The target is a polyprenyl synthetase from Xanthomonadaceae, or possibly one domain of it. The binding site is mostly helical: a hydrophobic patch with several acidic side chains, together with the loop at the N-terminus.

Target sequence: MDIEALLGAALREAGYGQDAIGSAMPRILRILEAEDVRIEMGRDLSRKEREYVRLQLELGLSVREVVAGLKSR

Starting nanobody: QWQLVESGGGLVQAGGSLRLSCTASGRISSIDIFGWYRQTAGNEREWVAFIIPGGLTLYADSVKGRFTISRDNAKNTVYLQMNSLKPEDTAVYYCARYSRGLGTTIVDDYWGQGTPVTVSS

The two are predicted to dock like this:
Amino acid sequence: MDIEALLGAALREAGYGQDAIGSAMPRILRILEAEDVRIEMGRDLSRKEREYVRLQLELGLSVREVVAGLKSR
Amino acid sequence: QWQLVESGGGLVQAGGSLRLSCTASGRISSIDIFGWYRQTAGNEREWVAFIIPGGLTLYADSVKGRFTISRDNAKNTVYLQMNSLKPEDTAVYYCARYSRGLGTTIVDDYWGQGTPVTVSS
Repeated sequence: MDIEALLGAALREAGYGQDAIGSAMPRILRILEAEDVRIEMGRDLSRKEREYVRLQLELGLSVREVVAGLKSR
Repeated sequence: QWQLVESGGGLVQAGGSLRLSCTASGRISSIDIFGWYRQTAGNEREWVAFIIPGGLTLYADSVKGRFTISRDNAKNTVYLQMNSLKPEDTAVYYCARYSRGLGTTIVDDYWGQGTPVTVSS
């Protein structure tokens, strides 16, 4: 099962129209990816590190690329 | 293996409150999605609420403002606080866990046995 399908169905039941789902879904998926980065790092991230993660994911970097960037610092 | 056990259901008068609990047999993961569903006889299971990594919560329109989903990782427990209950909230309530791999893939889904809730008028 695809997480987008799961969350899309939930957002429809929450009263979102299709256009609103389309704009909200990327932001929700970035939240999930940010948690994946934290788990892969194996520690809590600082506020500056969390901002870095958010910005890199917004630019389209993968979880793997962001983790590599954090570990090289 | 992984088990989810719901509790806290029962009979309550309209306008009343109940708190459902869903306790996992193993440590709950911060990347998993947990939710509540409900089902009446002869109908499809209806989504009620999700709690998503990062603390984001989503609610079905029919329960917004009345129900609150939360989690307590120390107790391996997810809760559904149900306030201002209506007879139409009568259902069997199921806890669900969606385990995740990397990316957008859901690896498995796990379900409790259900806890019945009856709201009398």

None of these nanobodies has been made or assayed, so all structures and binding effects are predictions. Numbering is sequential along each chain and follows no antibody scheme.

At the start, binder CDR2 and the nearby framework cover target L6, L7, A10, L11, A14 and L32. CDR1 meets target E35, R38 and I39, while CDR3 reaches the target's N-terminus and D36.

T104→S, in CDR3, is predicted to boost binding and becomes the running best. The threonine makes a backbone hydrogen bond with target I3, whereas the serine has no lasting contact, and binder I106 loses its backbone bond to target M1. These losses do not explain the gain.

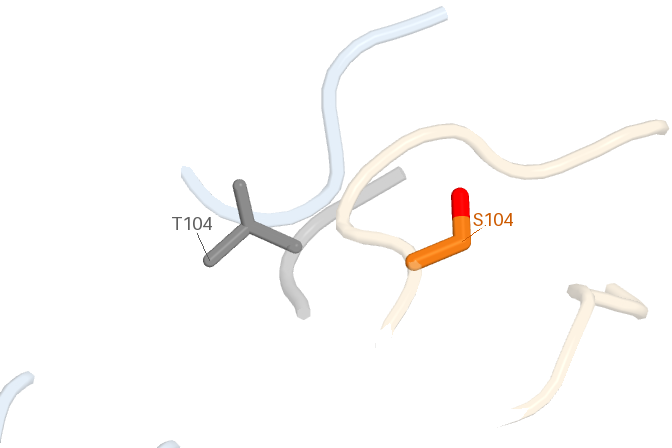
T104→S with the old binder laid onto the new pose, the old side chain gray and the new orange; target residues, blue in close-ups, are too distant to appear. Each close-up shows one of several predicted models, with close polar atoms joined by dashes; the description keeps to bonds found in a majority of the models.

With S30→G/P53→F/Y98→L/S104→G, predicted affinity decreases sharply. In the running best, binder S30 hydrogen-bonds to target E35 and R38, P53 rests on target L32 and E35, and Y98 lies against target M1 and L6. The variant cannot be placed reliably on the target, so its contacts are unknown and no single mutation can be blamed.

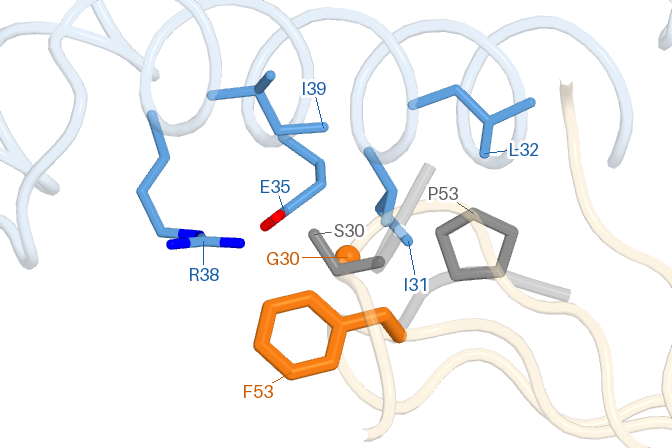
P53→F and S30→G with target I31, L32, E35, R38 and I39.

G54→P/Y98→H is predicted to bind better, and both mutations are carried forward. The CDR2 proline grazes target I31, as the glycine does, and also E35. In CDR3, the smaller histidine keeps target L6 but gives up M1, and binder I33 leaves target I3. Proline may stiffen its loop, but the contacts offer no clear cause, and neither mutation is tested alone.

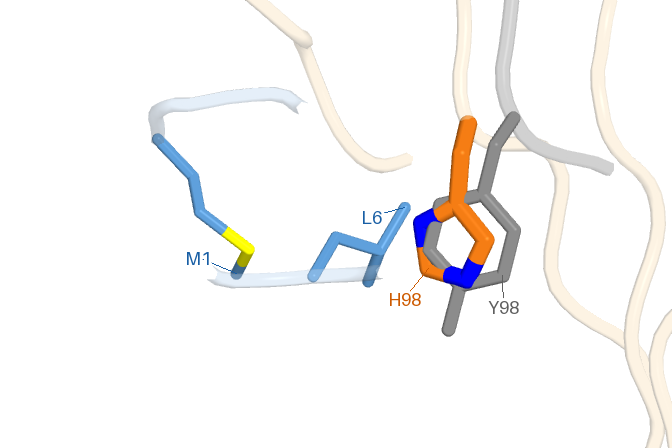
Y98→H with target M1 and L6.

Predicted binding is essentially unchanged by S30→G/I106→V, so the running best stands. Binder S30, in CDR1, now only brushes target R38 and I39, and glycine is similarly loose beside target E35 and I39. Either side chain at binder position 106 just skims target M1, so there seems to be little to lose.

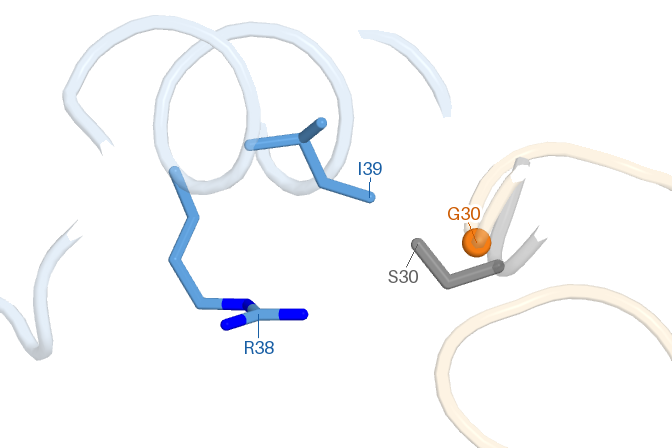
S30→G beside target R38 and I39.

V107→L, in CDR3, leaves predicted affinity about the same and is not adopted. Leucine keeps the valine's backbone hydrogen bond to target M1 and extends its packing from target I3 to D2 and L6, while binder I33 regains target I3. Broader contact alone brings no clear benefit here.

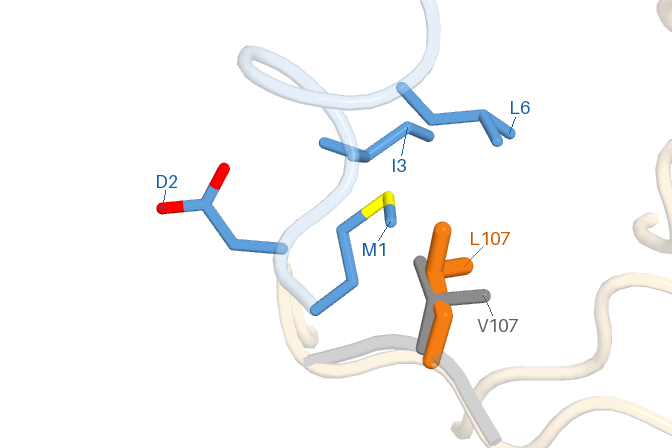
V107→L with target M1, D2, I3 and L6.

F50→W/R100→V is predicted to diminish binding greatly. Binder F50, in CDR2, covers target L6, L7 and A10, and R100, in CDR3, forms a salt bridge with target D36. The variant has no dependable modelled complex. Tryptophan may be too bulky against the helix, and valine cannot pair with a carboxylate; either could be responsible.

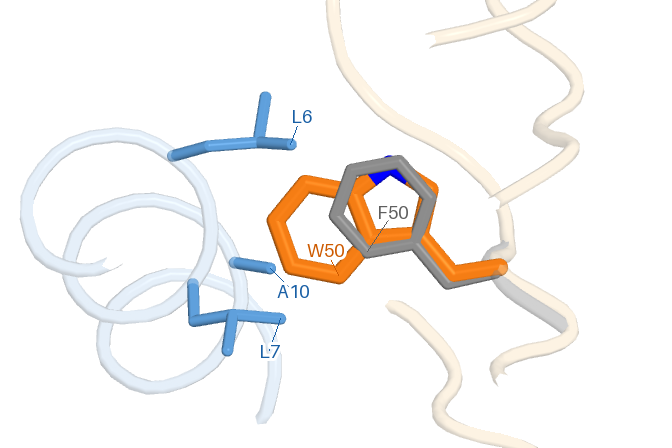
F50→W laid onto the earlier design's pose, with target L6, L7 and A10.

For H98→L/T105→S, predicted binding is strongly reduced. Beforehand, binder H98 touches target L6, and T105 both packs against target I3 and bonds to its backbone. Afterwards the binding geometry is uncertain. Both variants with leucine at binder position 98 fare this way, suggesting that a flat ring suits the spot, though each carries other mutations.

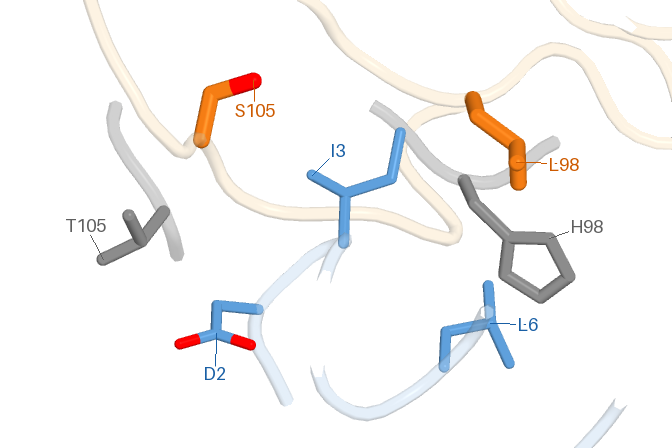
T105→S and H98→L with target D2, I3 and L6.

With L102→V/I106→T/V107→L, all in CDR3, predicted affinity increases, giving a new running best. Binder V102 keeps the leucine's contacts with target D36, I39 and E40, and T106 still only grazes target M1. Binder L107 again spreads over target D2, I3 and L6. In CDR1, I33 regains target I3 and I31 loses target I39. Since V107→L alone is neutral, the gain probably needs at least one of the other two mutations.

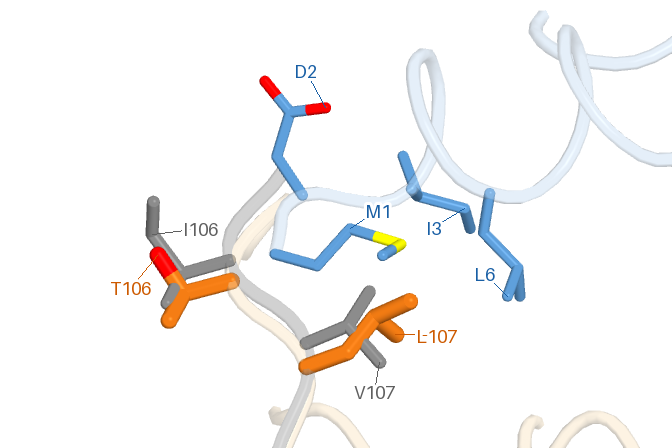
V107→L and I106→T with target M1, D2, I3 and L6.

I52→L/G55→D/G101→S makes no appreciable difference to predicted binding and is set aside. In CDR2, leucine meets target L7 and L32 just as isoleucine does, and binder positions 55 and 101 have no stable contact before or after. Framework D61 gains some packing against target A14, with no evident benefit.

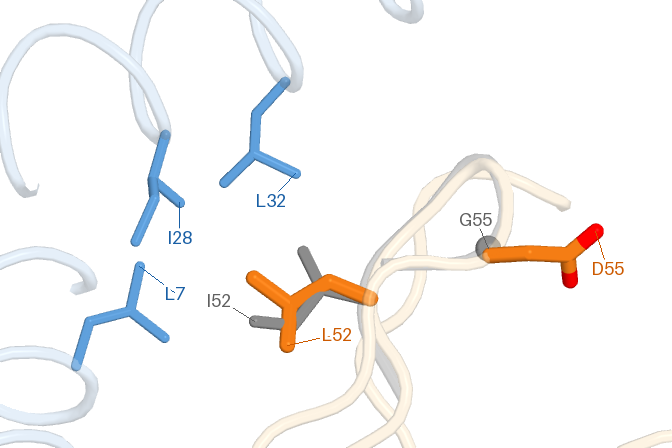
I52→L and G55→D with target L7, I28 and L32.

F34→L/I52→L/P54→G/G55→D is predicted to bind better and becomes the running best. Binder L52 keeps target L7 but not L32, and the restored G54 drops the proline's contact with target E35. Binder positions 34 and 55 have no lasting contact either way. In CDR1, however, S30 now packs against and hydrogen-bonds to target E35, and I33 reaches target L6. As I52→L and G55→D also occur in the preceding neutral variant, F34→L or P54→G may help indirectly, by letting CDR1 settle.

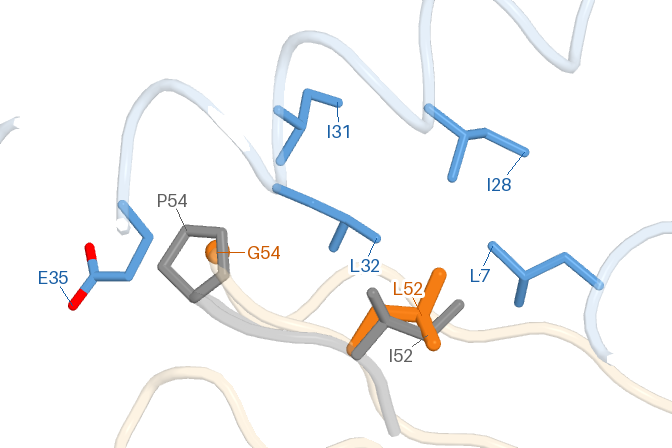
I52→L and P54→G with target L7, I28, I31, L32 and E35.

Predicted affinity decreases with S30→G/L52→I/H98→Y/L107→V, which is not kept. Glycine removes the serine's hydrogen bond to target E35, and isoleucine trades target L7 for L32. Tyrosine adds target M1, while valine shifts its packing from target L6 to M1. Binder I33 also loses target L6 and L7, and binder V102 loses target E40. Thinner coverage of the hydrophobic patch and the missing hydrogen bond are both plausible causes.

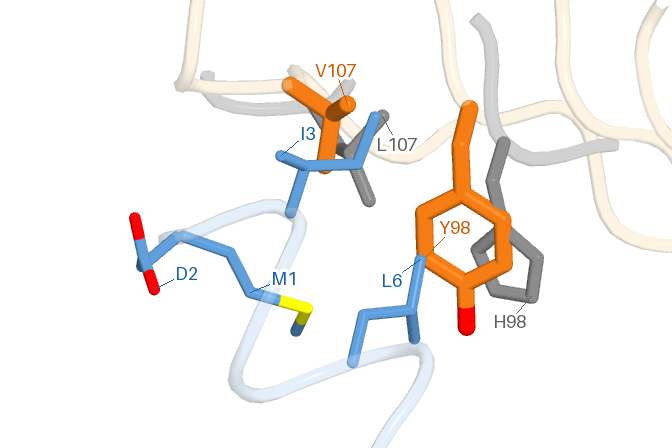
L107→V and H98→Y with target M1, D2, I3 and L6.

S29→F/T105→F/L107→I is predicted to bind worse and is dropped. Binder position 29 remains without a stable contact. F105 adds packing against target I3 and E33, I107 adds target M1 and D2, and both retain their backbone hydrogen bonds. Binder I33 loses target L6, but otherwise the contacts do not account for the decline.

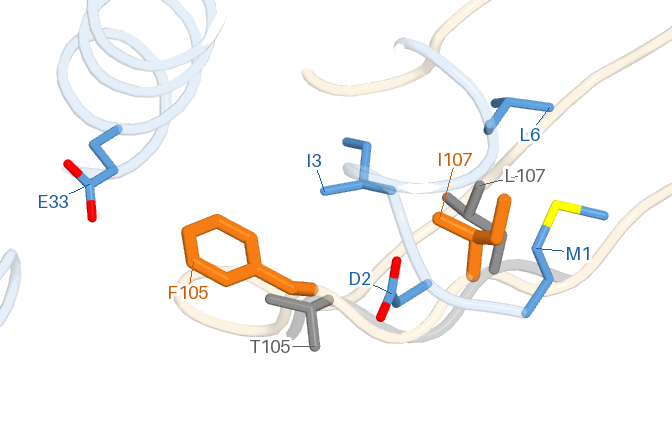
L107→I and T105→F with target M1, D2, I3, L6 and E33.

With V102→T/S104→G/T105→L, predicted binding is reduced, and the running best stays. Binder T102 keeps the valine's neighbours and adds a hydrogen bond to target E40, L105 adds packing against target I3, and position 104 stays free. These additions do not explain the result. Glycine may loosen CDR3, or the loop may prefer a β-branched threonine at 105.

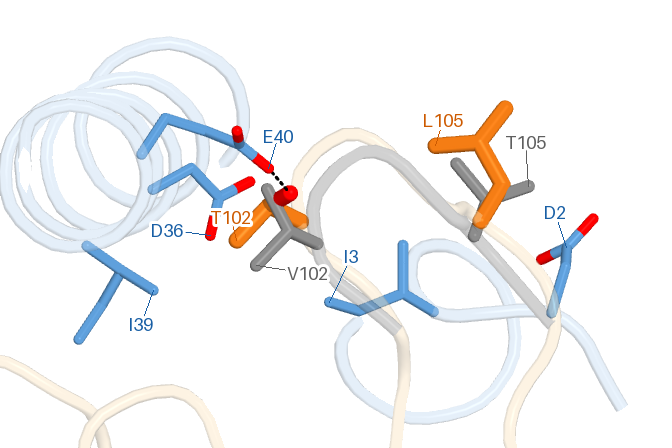
V102→T and T105→L with target D2, I3, D36, I39 and E40.

F50→L is predicted to diminish binding and is not retained. The phenylalanine spans target L6, L7 and A10, whereas leucine reaches only L6, and binder I33 loses target L7. As a lone mutation, it shows that hydrophobicity is not enough here. The broad ring probably fills space left by the target's small alanine.

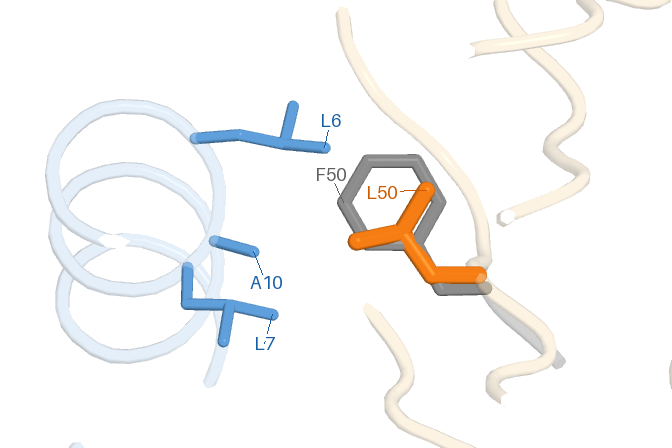
F50→L with target L6, L7 and A10.

S30→L/P53→F/L107→V is predicted to bind far worse. Binder L30 exchanges the hydrogen bond to target E35 for contact with target I39, and F53 keeps target E35 but loses L32. Binder V107 and I33 both lose target L6. Both variants containing P53→F suffer large predicted losses, which suggests that compact, rigid proline fits this helix better, although the mutation is never isolated.

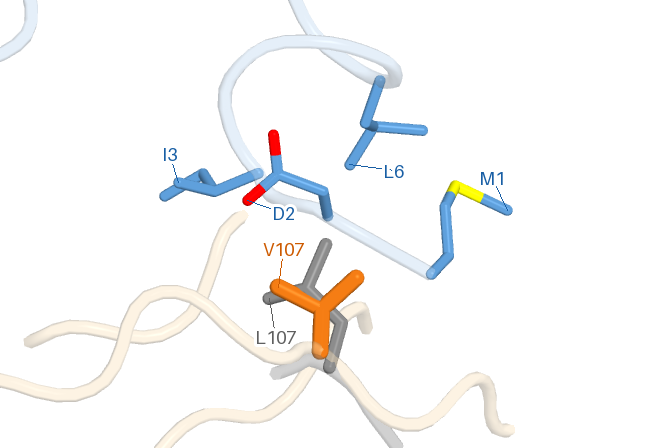
L107→V with target M1, D2, I3 and L6.

For L58→I/Y59→E/R100→S, predicted affinity decreases steeply. In the running best, binder L58 sits against target L11, Y59 skims target A14, and R100 touches target I3 while pairing with D36. No trustworthy arrangement emerges for the variant. Removing a positive charge and adding a negative one probably suits this acidic site poorly.

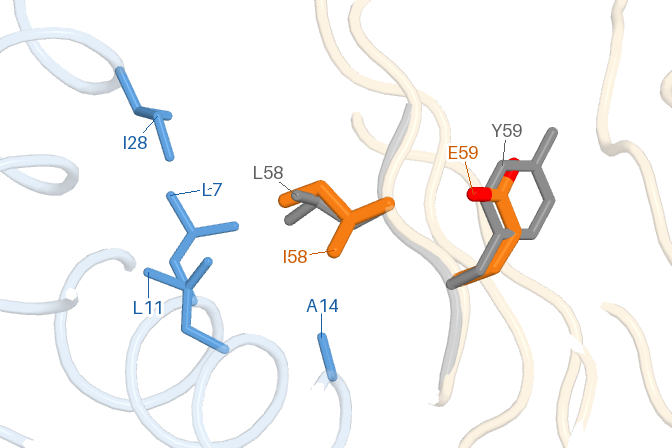
L58→I and Y59→E laid onto the earlier design's pose, with target L7, L11, A14 and I28.

With R100→L alone, predicted binding is greatly reduced. Leucine might mimic the arginine's packing against target I3, but it cannot form the salt bridge to target D36, and the complex is no longer modelled with confidence. Valine, serine and leucine at this binder position all accompany the same failure, pointing to the charge pair as an anchor.

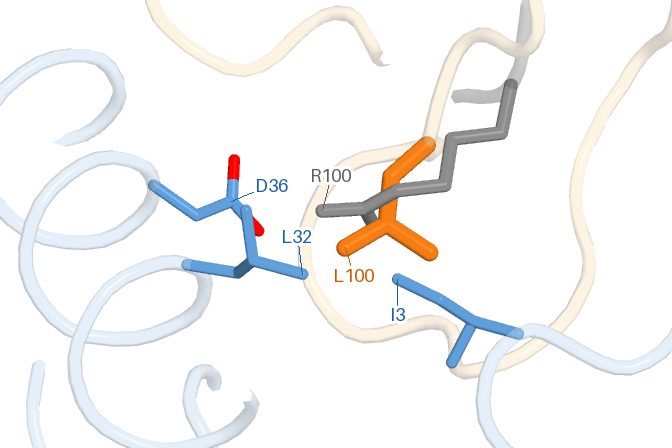
R100→L with target I3, L32 and D36.

S30→G/S104→R/L107→D is predicted to diminish binding severely. Unlike the serine, binder R104 engages the target, bonding to the I3 backbone, packing against I3 and L29, and forming a salt bridge with E33. Binder T106 takes over the backbone bond to target M1. However, G30 and D107 have no stable contacts, and binder I33, R100 and V102 lose packing against target L7, I3 and D36, respectively. Replacing a leucine that covers target I3 and L6 with a carboxylate is a likely cost.

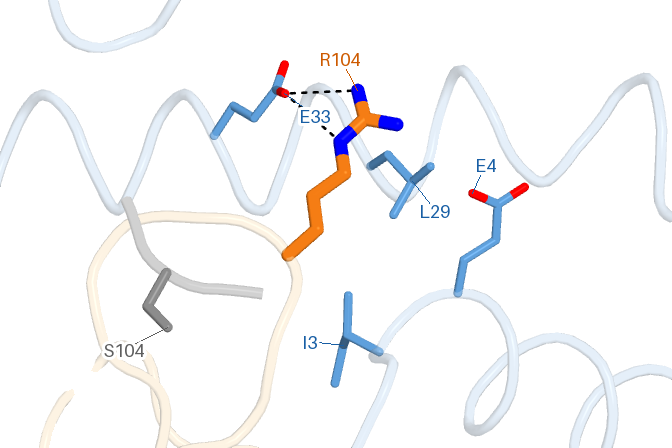
S104→R with the old binder laid onto the new pose, beside target I3, E4, L29 and E33.

V102→R is predicted to bind much worse. The valine lies against target D36, I39 and E40. Arginine keeps I39 and forms a salt bridge with E40 but leaves D36, and binder I33 loses target L7. Despite its complementary charge, the long side chain seems to disturb a fit that compact valine allows.

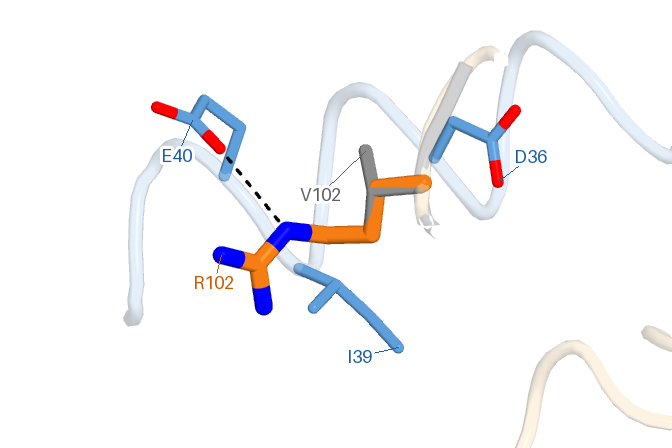
V102→R with target D36, I39 and E40.

The best design overall is the running best established by F34→L/I52→L/P54→G/G55→D. Relative to the start it carries F34→L/I52→L/G55→D/Y98→H/L102→V/T104→S/I106→T/V107→L. It is predicted to bind far better than the starting nanobody, with a confidently modelled interface.

Final sequence: QWQLVESGGGLVQAGGSLRLSCTASGRISSIDILGWYRQTAGNEREWVAFILPGDLTLYADSVKGRFTISRDNAKNTVYLQMNSLKPEDTAVYYCARHSRGVGSTTLDDYWGQGTPVTVSS

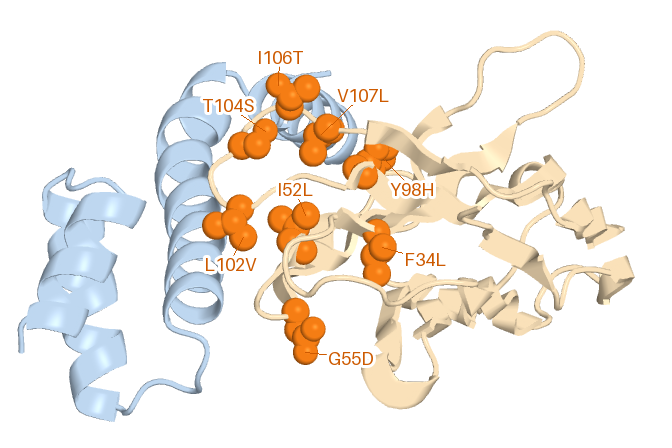
The final complex, with the target pale blue, the binder pale orange and side chains that differ from the start as orange spheres.

The predictions favor a binder that covers the target's hydrophobic patch and pairs with target D36. Single mutations give the clearest preferences: binder R100 for that salt bridge, F50 across target L6, L7 and A10, and compact valine over arginine at binder position 102.

Combined mutations suggest, less firmly, keeping binder P53 against target L32, a ring such as H98 against target L6, S30 where it can hydrogen-bond to target E35, and a hydrophobic L107 over target I3 and L6. The backbones of binder T105 and L107 hold the target's N-terminus, and binder I33 loses target L6 or L7 in many of the variants predicted to be weaker. Binder W47, L56, D61 and K64 also line the interface, but are never varied.

The predictions argue against removing R100, shrinking F50 or placing arginine at 102, and more tentatively against phenylalanine at 53, leucine at 98, bulky residues at 105 and aspartate at 107. They favor preserving the existing hydrophobic fit over adding salt bridges at its expense.